A binder for this site on SmtB, an HTH-type transcriptional repressor from Corynebacterium, has to satisfy several kinds of chemistry at once. Exposed proline and leucine side chains lie among serines and glutamines, with arginines and a lysine nearby. Covering the nonpolar groups can strip water from their polar neighbours, which then need new partners.

Target sequence: MDNQPQLASFTSHALDPVELQQNPGIQSAELLDQARDFSRTAQIFGALDSPIRLRILHLLQQRDHFVHEIVALLGASQPLVSQHLRVLKEAGLVSAERKGRQMTYHLVDTSVTEIADMAEALIERLDRRLLQRVH

Starting binder, a 90-residue minibinder: SLTEEEKYEKVYKGLDKDLKKLAKEEGLDELKELLKSEEGKKMSKKEKDKAIDKFLKKLEKAFKKHAKKEYGVEADEAEDILDNYDLMQQ

In silico complex, binder last:
């Protein structure tokens, strides 16, 4: 229920009521045209929404791995590791290569781990803000 | 949530155990004994690969059916799980 004086510009949640009444369809169409499509980005974050998958990405940042190495390092069952690798592969974050009868995995782009690093930095900032409010 | 992660682990630990059991039921031990036998030592690499691939295709069919029936795991996921196993190194 955004009421804003209208200047022919839009903000997502606060719009000029006078401009809206004069141009009722323009605001809606311009918001839709200006909206970014976040579906692919949401797919990436969905693939990262798992401690196990973040651990897998961390391992692969160091070097490529056979599946049995990932299984041993994580201490999880192979079908569970396989399921997580599938999620990462479907998101385009890792790729598989068969070497003989074994599968090896690698990062498609090593910059994917920078997303996790930024999330950790944000968590630290949020934790500091919470402590400041308490004190 | 932690509860949903526990359900995933239970399903996939069950799949791991069941795949190993199915592999034995479909003749993994018999295949390994063939490959170690005097007849197996005379086989070319291509012939050995053909025997292994025949077993793996039979296992794949049984595993897909079992995974769907017992755990609701779809065929393409079951294929990925099996592809990541190295049953011949065991």
């Amino acid at each position: 229920m955004d009421n804003q004086p209208q200047l022919a510009s839009f903000t997502s949640h606060a719009l000029d009521p006078v401009e809206l009444q004069q141009n009722p369809g323009i605001q809606s169409a311009e918001l839709l045209d200006q909206a970014r499509d976040f579906s692919r980005t949401a797919q990436i974050f969905g693939a990262l929404d798992s401690p196990i998958r973040l651990r897998i990405l961390h391992l692969l940042q160091q070097r490529d791995h056979f599946v049995h190495e990932i299984v041993a390092l994580l201490g999880a069952s192979q079908p569970l590791v396989s399921q997580h690798l599938r999620v990462l592969k479907e998101a385009g974050l890792v790729s598989a290569e068969r070497k003989g009868r074994q599968m090896t995995y690698h990062l498609v782009d090593t910059s994917v781990t920078e997303i996790a690093d930024m999330a950790e930095a944000l968590i630290e900032r949020l934790d500091r803000r919470l402590l400041q409010r308490v004190h | 949530s932690l509860t949903e992660e526990e359900k995933y682990e239970k399903v996939y630990k069950g799949l791991d155990k069941d795949l190993k059991k199915l592999a034995k039921e479909e003749g993994l031990d018999e295949l390994k004994e063939l490959l170690k036998s005097e007849e197996g030592k005379k086989m070319s690499k291509k012939e050995k690969d053909k025997a292994i691939d025949k077993f793996l295709k039979k296992l794949e069919k049984a595993f897909k059916k079992h995974a769907k029936k017992e755990y609701g795991v779809e065929a393409d996921e079951a294929e990925d799980i099996l592809d990541n196993y190295d049953l011949m190194q065991q």

All structures and outcomes here come from prediction rather than measurement, and real binding may differ.

In the starting design, the binder's helix 1 lies against target P79, L80 and Q83, and its helix 4 meets target R101. Helix 5 and the loop after it run past target R86, S82, R98 and Q102. Each variant is compared with the working design, the best so far, which is initially this starting binder.

The first substitution is D86M, in the binder's loop after helix 5, where the aspartate rests against target Q102 and hydrogen bonds to it. The variant is a poorer predicted binder. No reliable arrangement of the complex emerges, so its contacts are unknown. Methionine is a weak hydrogen-bond acceptor and has no charge, and it probably cannot replace a carboxylate beside this polar patch.

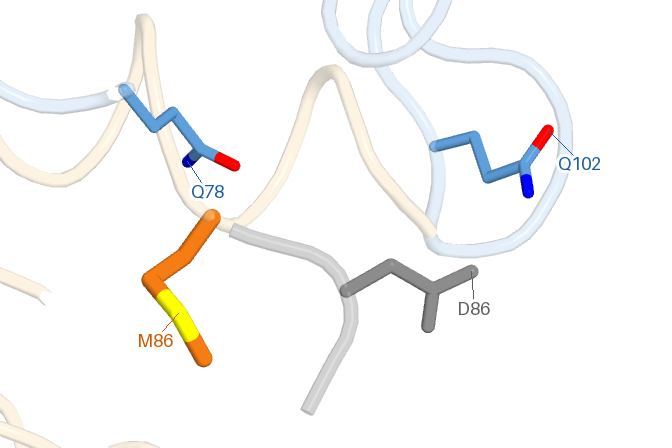
D86M laid onto the earlier design's pose, with the old side chain in gray, the new one in orange and target Q78 and Q102 in blue. Only one of the repeated predictions is pictured each time, with dashes for its possible hydrogen bonds; the text counts only contacts that most of the models share.

K13T and E77D come next. Binder K13, in helix 1, only grazes target S77, while E77, in helix 5, lies against target R86. Computed binding is essentially unchanged. The threonine stays at the fringe, the new aspartate forms a salt bridge with target R86, and binder D80 now packs against that arginine too. Since it already has acidic partners, another may add little. Neither substitution is kept.

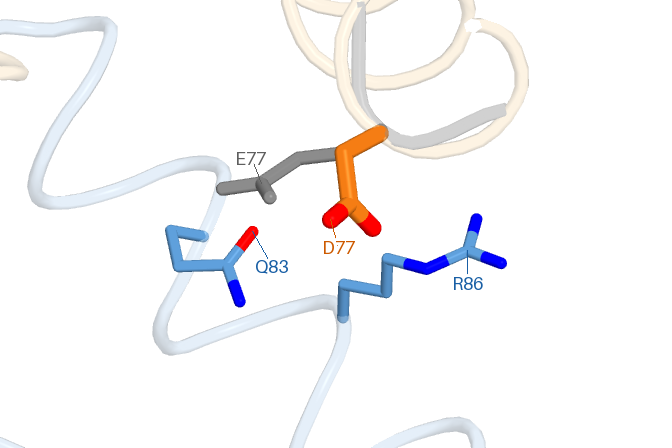
E77D, shown with target Q83 and R86.

Another variant combines L15W, L56S and N84Y. Binder L15 rests on target P79, and L56, in helix 4, brushes target R101. Binder N84, in helix 5, sits against target V67 and S82, hydrogen bonding to S82 and Y105 and, through a backbone contact, to Q78. The variant is predicted to bind far worse, and the model cannot place it with confidence. A tyrosine seems unlikely to reproduce the asparagine's bonds, but the bulky tryptophan or the loss of a helix 4 leucine could also be responsible.

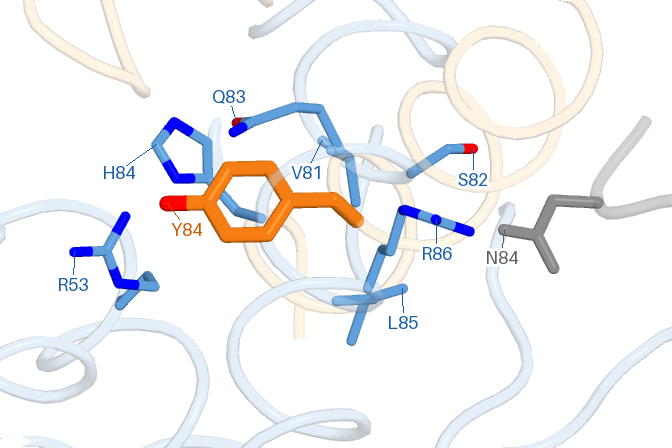
N84Y laid onto the earlier design's pose, near target S82, Q83, H84 and R86.

D53E and D80S alter binder aspartates that form salt bridges, D53 from helix 4 to target R101 and D80 from helix 5 to target R86. Together they are expected to reduce affinity, and they leave the binding geometry uncertain. Serine removes a negative charge, while glutamate keeps one but holds it farther out. The loss of charge is the more obvious suspect, though the two effects cannot be separated.

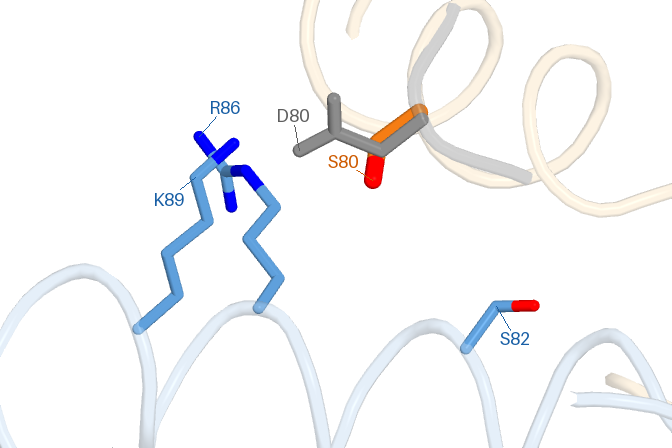
D80S, shown with target S82, R86 and K89.

D49S, D53S and D83S replace the binder's helix 4 aspartates that pair with target R101, along with the helix 5 aspartate that pairs with target R98. Computed binding goes down sharply, and no dependable complex is found. Short, neutral serines cannot offset the arginines' charge, so the result suggests that this part of the target favors an acidic partner. It does not say which aspartate matters most.

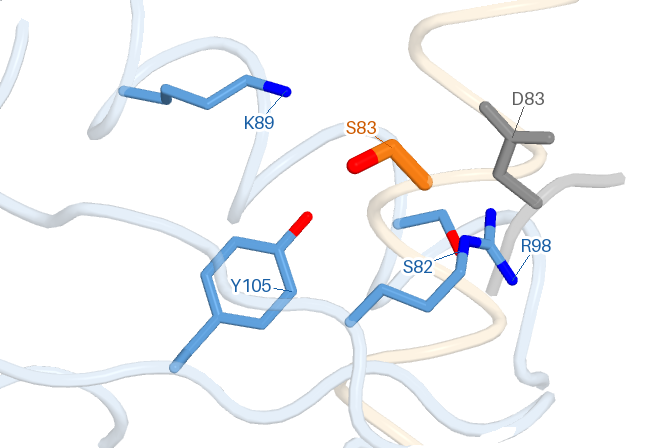
D83S laid onto the earlier design's pose, with target S82, K89, R98 and Y105.

N84W changes only the binder asparagine that nestles against target V67 and bonds with Q78, S82 and Y105. This is a much poorer predicted binder, again without a settled position on the target. Here the effect belongs to position 84 alone. A small amide can both donate and accept hydrogen bonds in a tight space, and a large ring probably disrupts the fit and the bonding together. The same reasoning would suit the earlier tyrosine.

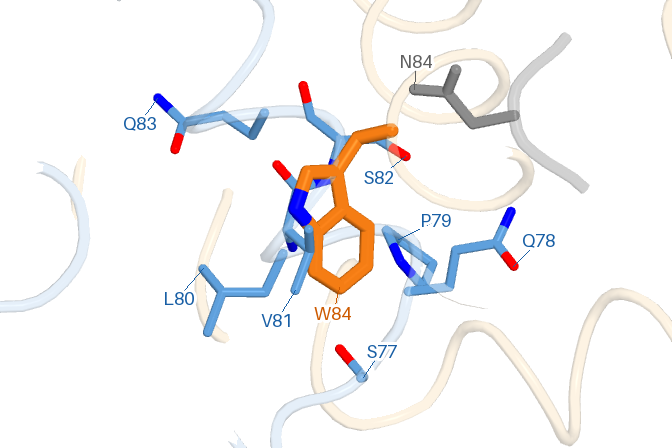
N84W laid onto the earlier design's pose, among target Q78, P79, S82 and Q83.

In helix 1, E9K is paired with K13N. Binder E9 lies against target L80, and K13 has only its glancing contact with target S77. The variant is predicted to bind worse, and its placement is unclear. Position 13 has already accepted threonine in a variant with no net effect, so the charge reversal at position 9, facing a basic target, is the likelier cause.

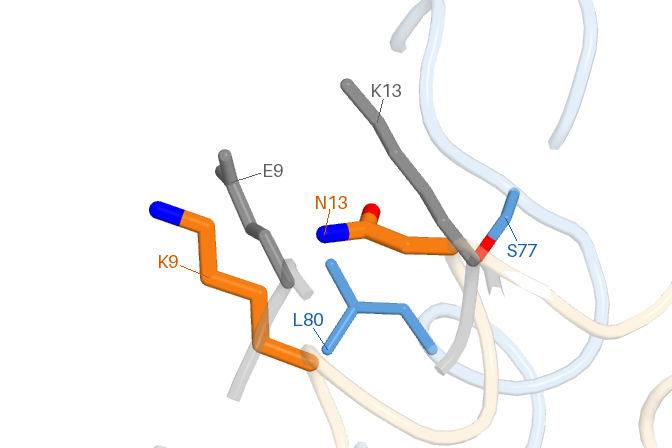
E9K and K13N laid onto the earlier design's pose, beside target S77 and L80.

L15E and D53E change the binder leucine that covers target P79 and the aspartate that bridges to target R101. The pair is expected to reduce affinity greatly, and it yields no trustworthy model of the complex. Putting a carboxylate against a nonpolar proline ring is plausibly costly. However, D53E also appeared in an earlier variant that fell behind, so it may share the blame.

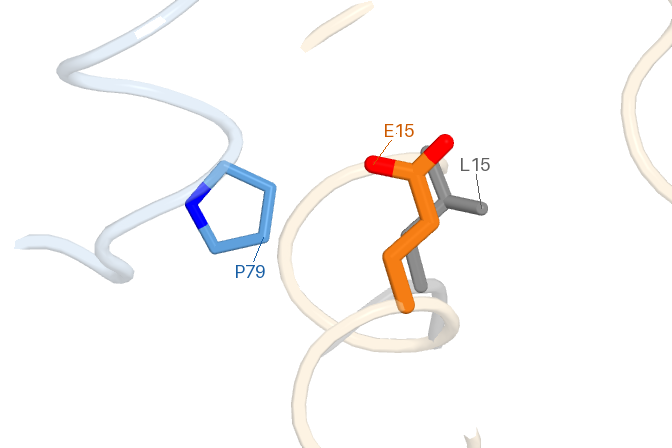
L15E laid onto the earlier design's pose, next to target P79.

L35F and D76E follow. Binder L35, in helix 2, has no consistent contact with the target, whereas D76, in helix 5, forms a salt bridge with target R86. The variant is predicted to bind about as well as the working design and is not adopted. The phenylalanine stays out of the interface and the glutamate preserves the bridge, perhaps because the flexible arginine can adjust to either length of acid.

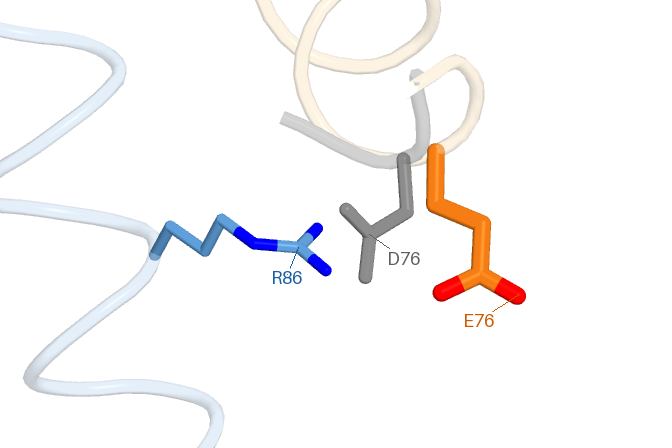
D76E, shown with target R86.

K13E, D76N and Q89K act on the same salt bridge from binder D76 and on two peripheral binder residues, K13 near target S77 and Q89 near target Q102. Computed binding holds roughly level, and the working design stays as it is. The peripheral contacts remain faint, and the asparagine now only skims target R86. That salt bridge thus appears dispensable here, possibly because binder D80 is still available to pair with the arginine.

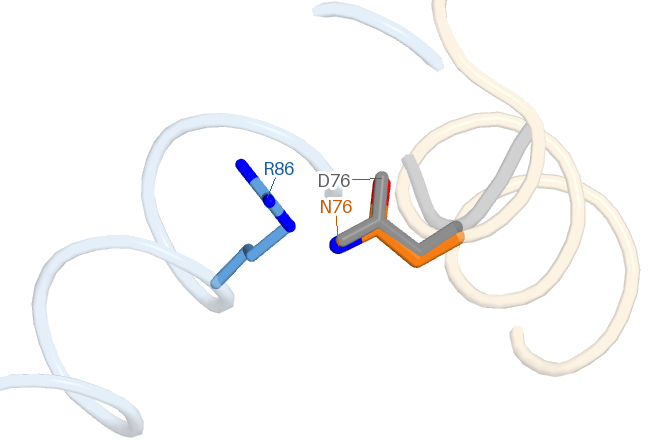
D76N, shown with target R86.

Y8K replaces a tyrosine in the binder's helix 1 that makes only marginal contact with target L80. The variant is a far better predicted binder and becomes the working design. The lysine packs against both L80 and Q83 of the target. Its flexible hydrocarbon chain can probably settle along the leucine more easily than a rigid ring, while its amino group reaches polar surroundings. Even a basic surface can evidently accept a well-placed positive charge in these models.

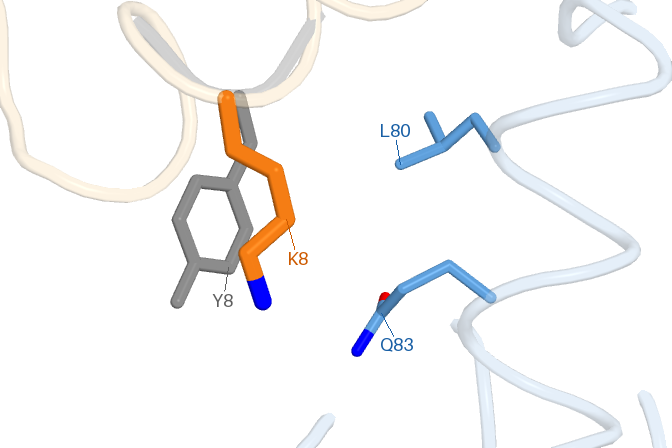
Y8K, shown with target L80 and Q83.

I52R and L87W are made on this new background. Binder I52, in helix 4, packs against target R101, and L87, in the terminal loop, has no lasting target contact. The pair is expected to enhance affinity, and both are carried forward. The new arginine puts like charge close to target R101, and the tryptophan makes no consistent contact. Binder D53 loses its bridge to target R101, and binder Y85 its packing on target P79. These changes do not explain the gain, and neither substitution can be credited alone.

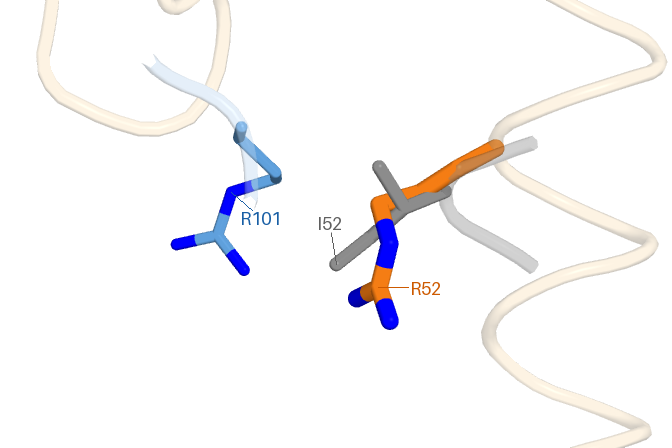
I52R, shown with target R101.

D86M is now tested in the updated working design, where binder D86 forms a salt bridge with target R101 and rests against Q102. Computed binding goes down steeply, with no convincing placement of the binder. The penalty is larger than before, perhaps because D86 has taken over from binder D53 as the arginine's partner and may also ease the repulsion from binder R52.

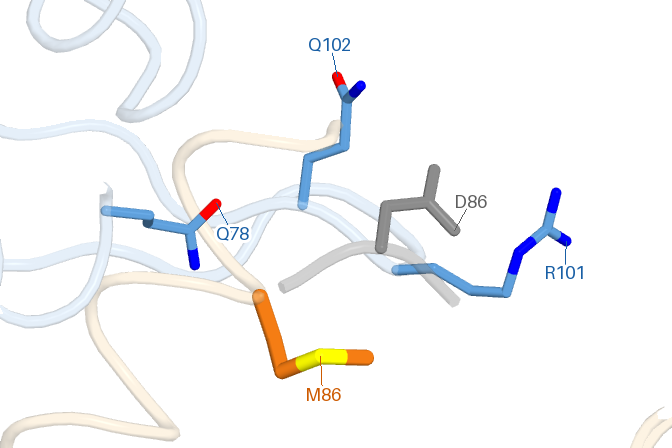
D86M laid onto the earlier design's pose, with target Q78, R101 and Q102.

G14A, E60K and L82V fall in the binder's helices 1, 4 and 5, at positions with no regular target contact. The variant is predicted to bind better and takes over as the working design. The new side chains also stay clear of the target, but binder L15 regains packing on target P79, and binder D86 now packs against target R101. The effect is presumably indirect. Alanine favors a helix more than glycine does and might steady the turn carrying L15, although its contribution is not isolated.

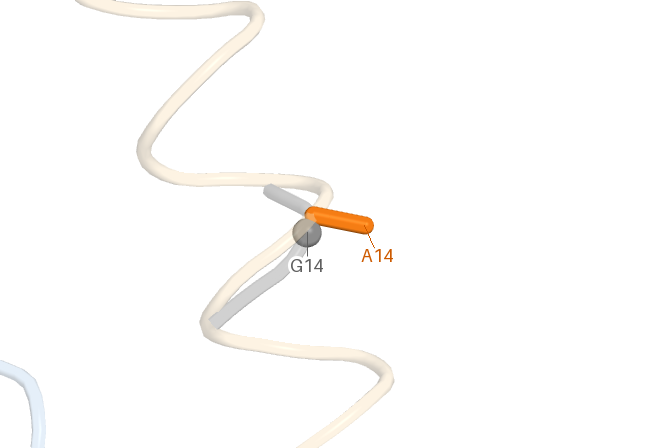
G14A, with no target residue close enough to be drawn.

Y12R replaces the tyrosine in the binder's helix 1 that spans target P79, L80 and Q83. The variant is a much poorer predicted binder. The arginine still touches the proline and leucine and hydrogen bonds to the glutamine, but its neighbours suffer. Binder K8 loses its packing on target L80 and its hydrogen bond to Q83, and binder E9 also comes off target L80. The aromatic ring probably organizes this patch, whereas arginine may repel the lysine and compete with it for the glutamine.

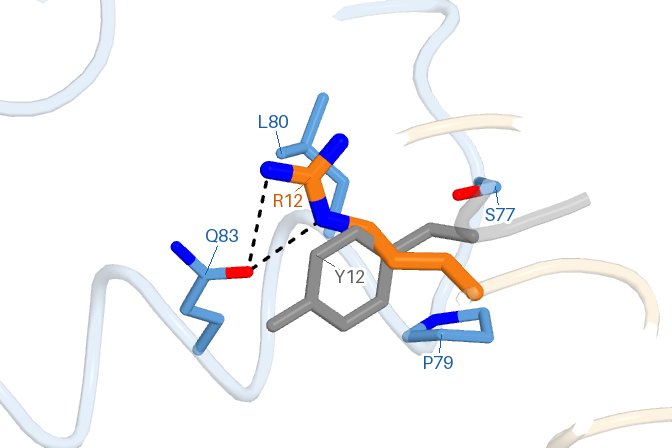
Y12R, shown with target S77, P79, L80 and Q83.

D76E and I81F both lie in the binder's helix 5. There D76 makes a salt bridge and a backbone hydrogen bond with target R86, and I81 sits on target P79. The combination is predicted to bind worse. The glutamate keeps the salt bridge but not the backbone bond, and the phenylalanine touches target P79 and S82. In helix 1, binder E5 gains bonds to target R53 and Q83, and binder Y12 reaches target S82. Meanwhile binder K8 and Y12 both leave target L80, and K8 loses its bond to target Q83. Since D76E was tolerated in an earlier variant, the larger ring is the likelier cause, perhaps by pushing helix 1 out of position.

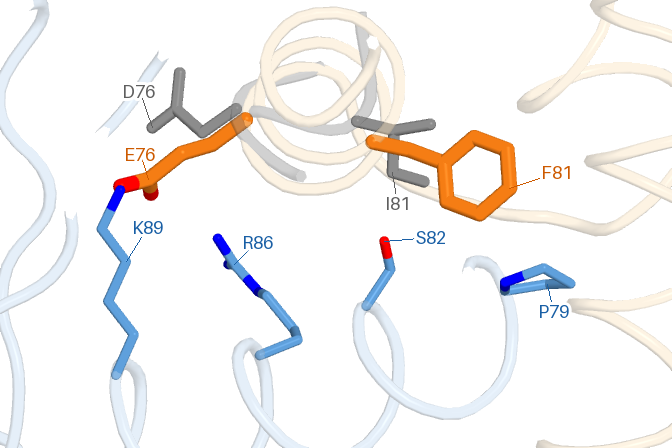
D76E and I81F, with the old binder laid onto the new pose, near target P79, S82, R86 and K89.

The best design overall carries Y8K, G14A, I52R, E60K, L82V and L87W. It is predicted to bind far better than the starting binder, and its interface is modelled with confidence.

Final sequence: SLTEEEKKEKVYKALDKDLKKLAKEEGLDELKELLKSEEGKKMSKKEKDKARDKFLKKLKKAFKKHAKKEYGVEADEAEDIVDNYDWMQQ

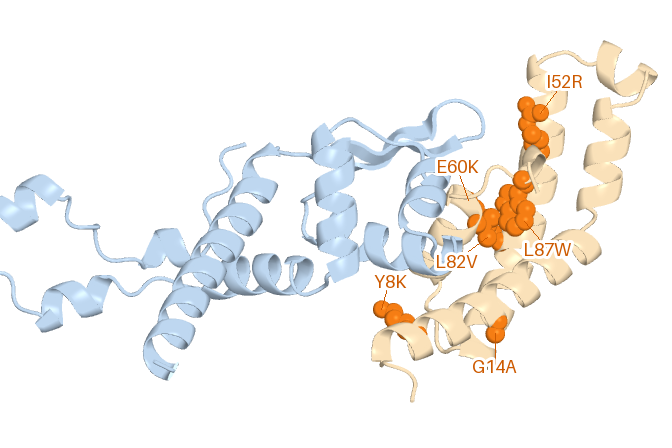
The whole final complex, with the target in pale blue, the binder in pale orange and the side chains that differ from the start as orange spheres.

The predictions favor a binder that covers target P79 and L80 closely and gives the surrounding polar groups suitable partners. In helix 1, that means an aromatic residue at binder position 12 and a lysine at position 8, which lies along target L80 and bonds to Q83. Binder E9 supports them by touching target L80 and hydrogen bonding to target S77. Medium-sized aliphatic residues suit binder positions 15 and 81, against the proline, though those preferences rest on combined substitutions. Binder position 84 calls for a small polar side chain, with asparagine linking target Q78, S82 and Y105.

Acids are favored opposite the basic residues, with binder D80 facing target R86 and K89, binder D83 facing target R98, and binder D86 facing target R101. The evidence is clearest for D86, while binder positions 13, 76 and 77 appear more forgiving. The predictions argue against large rings at binder position 84 and probably 81, positive charge at 12 and probably 9, and neutralizing D86 or several aspartates at once. They also suggest being wary of any new contact that comes at the cost of helix 1's hold on target L80.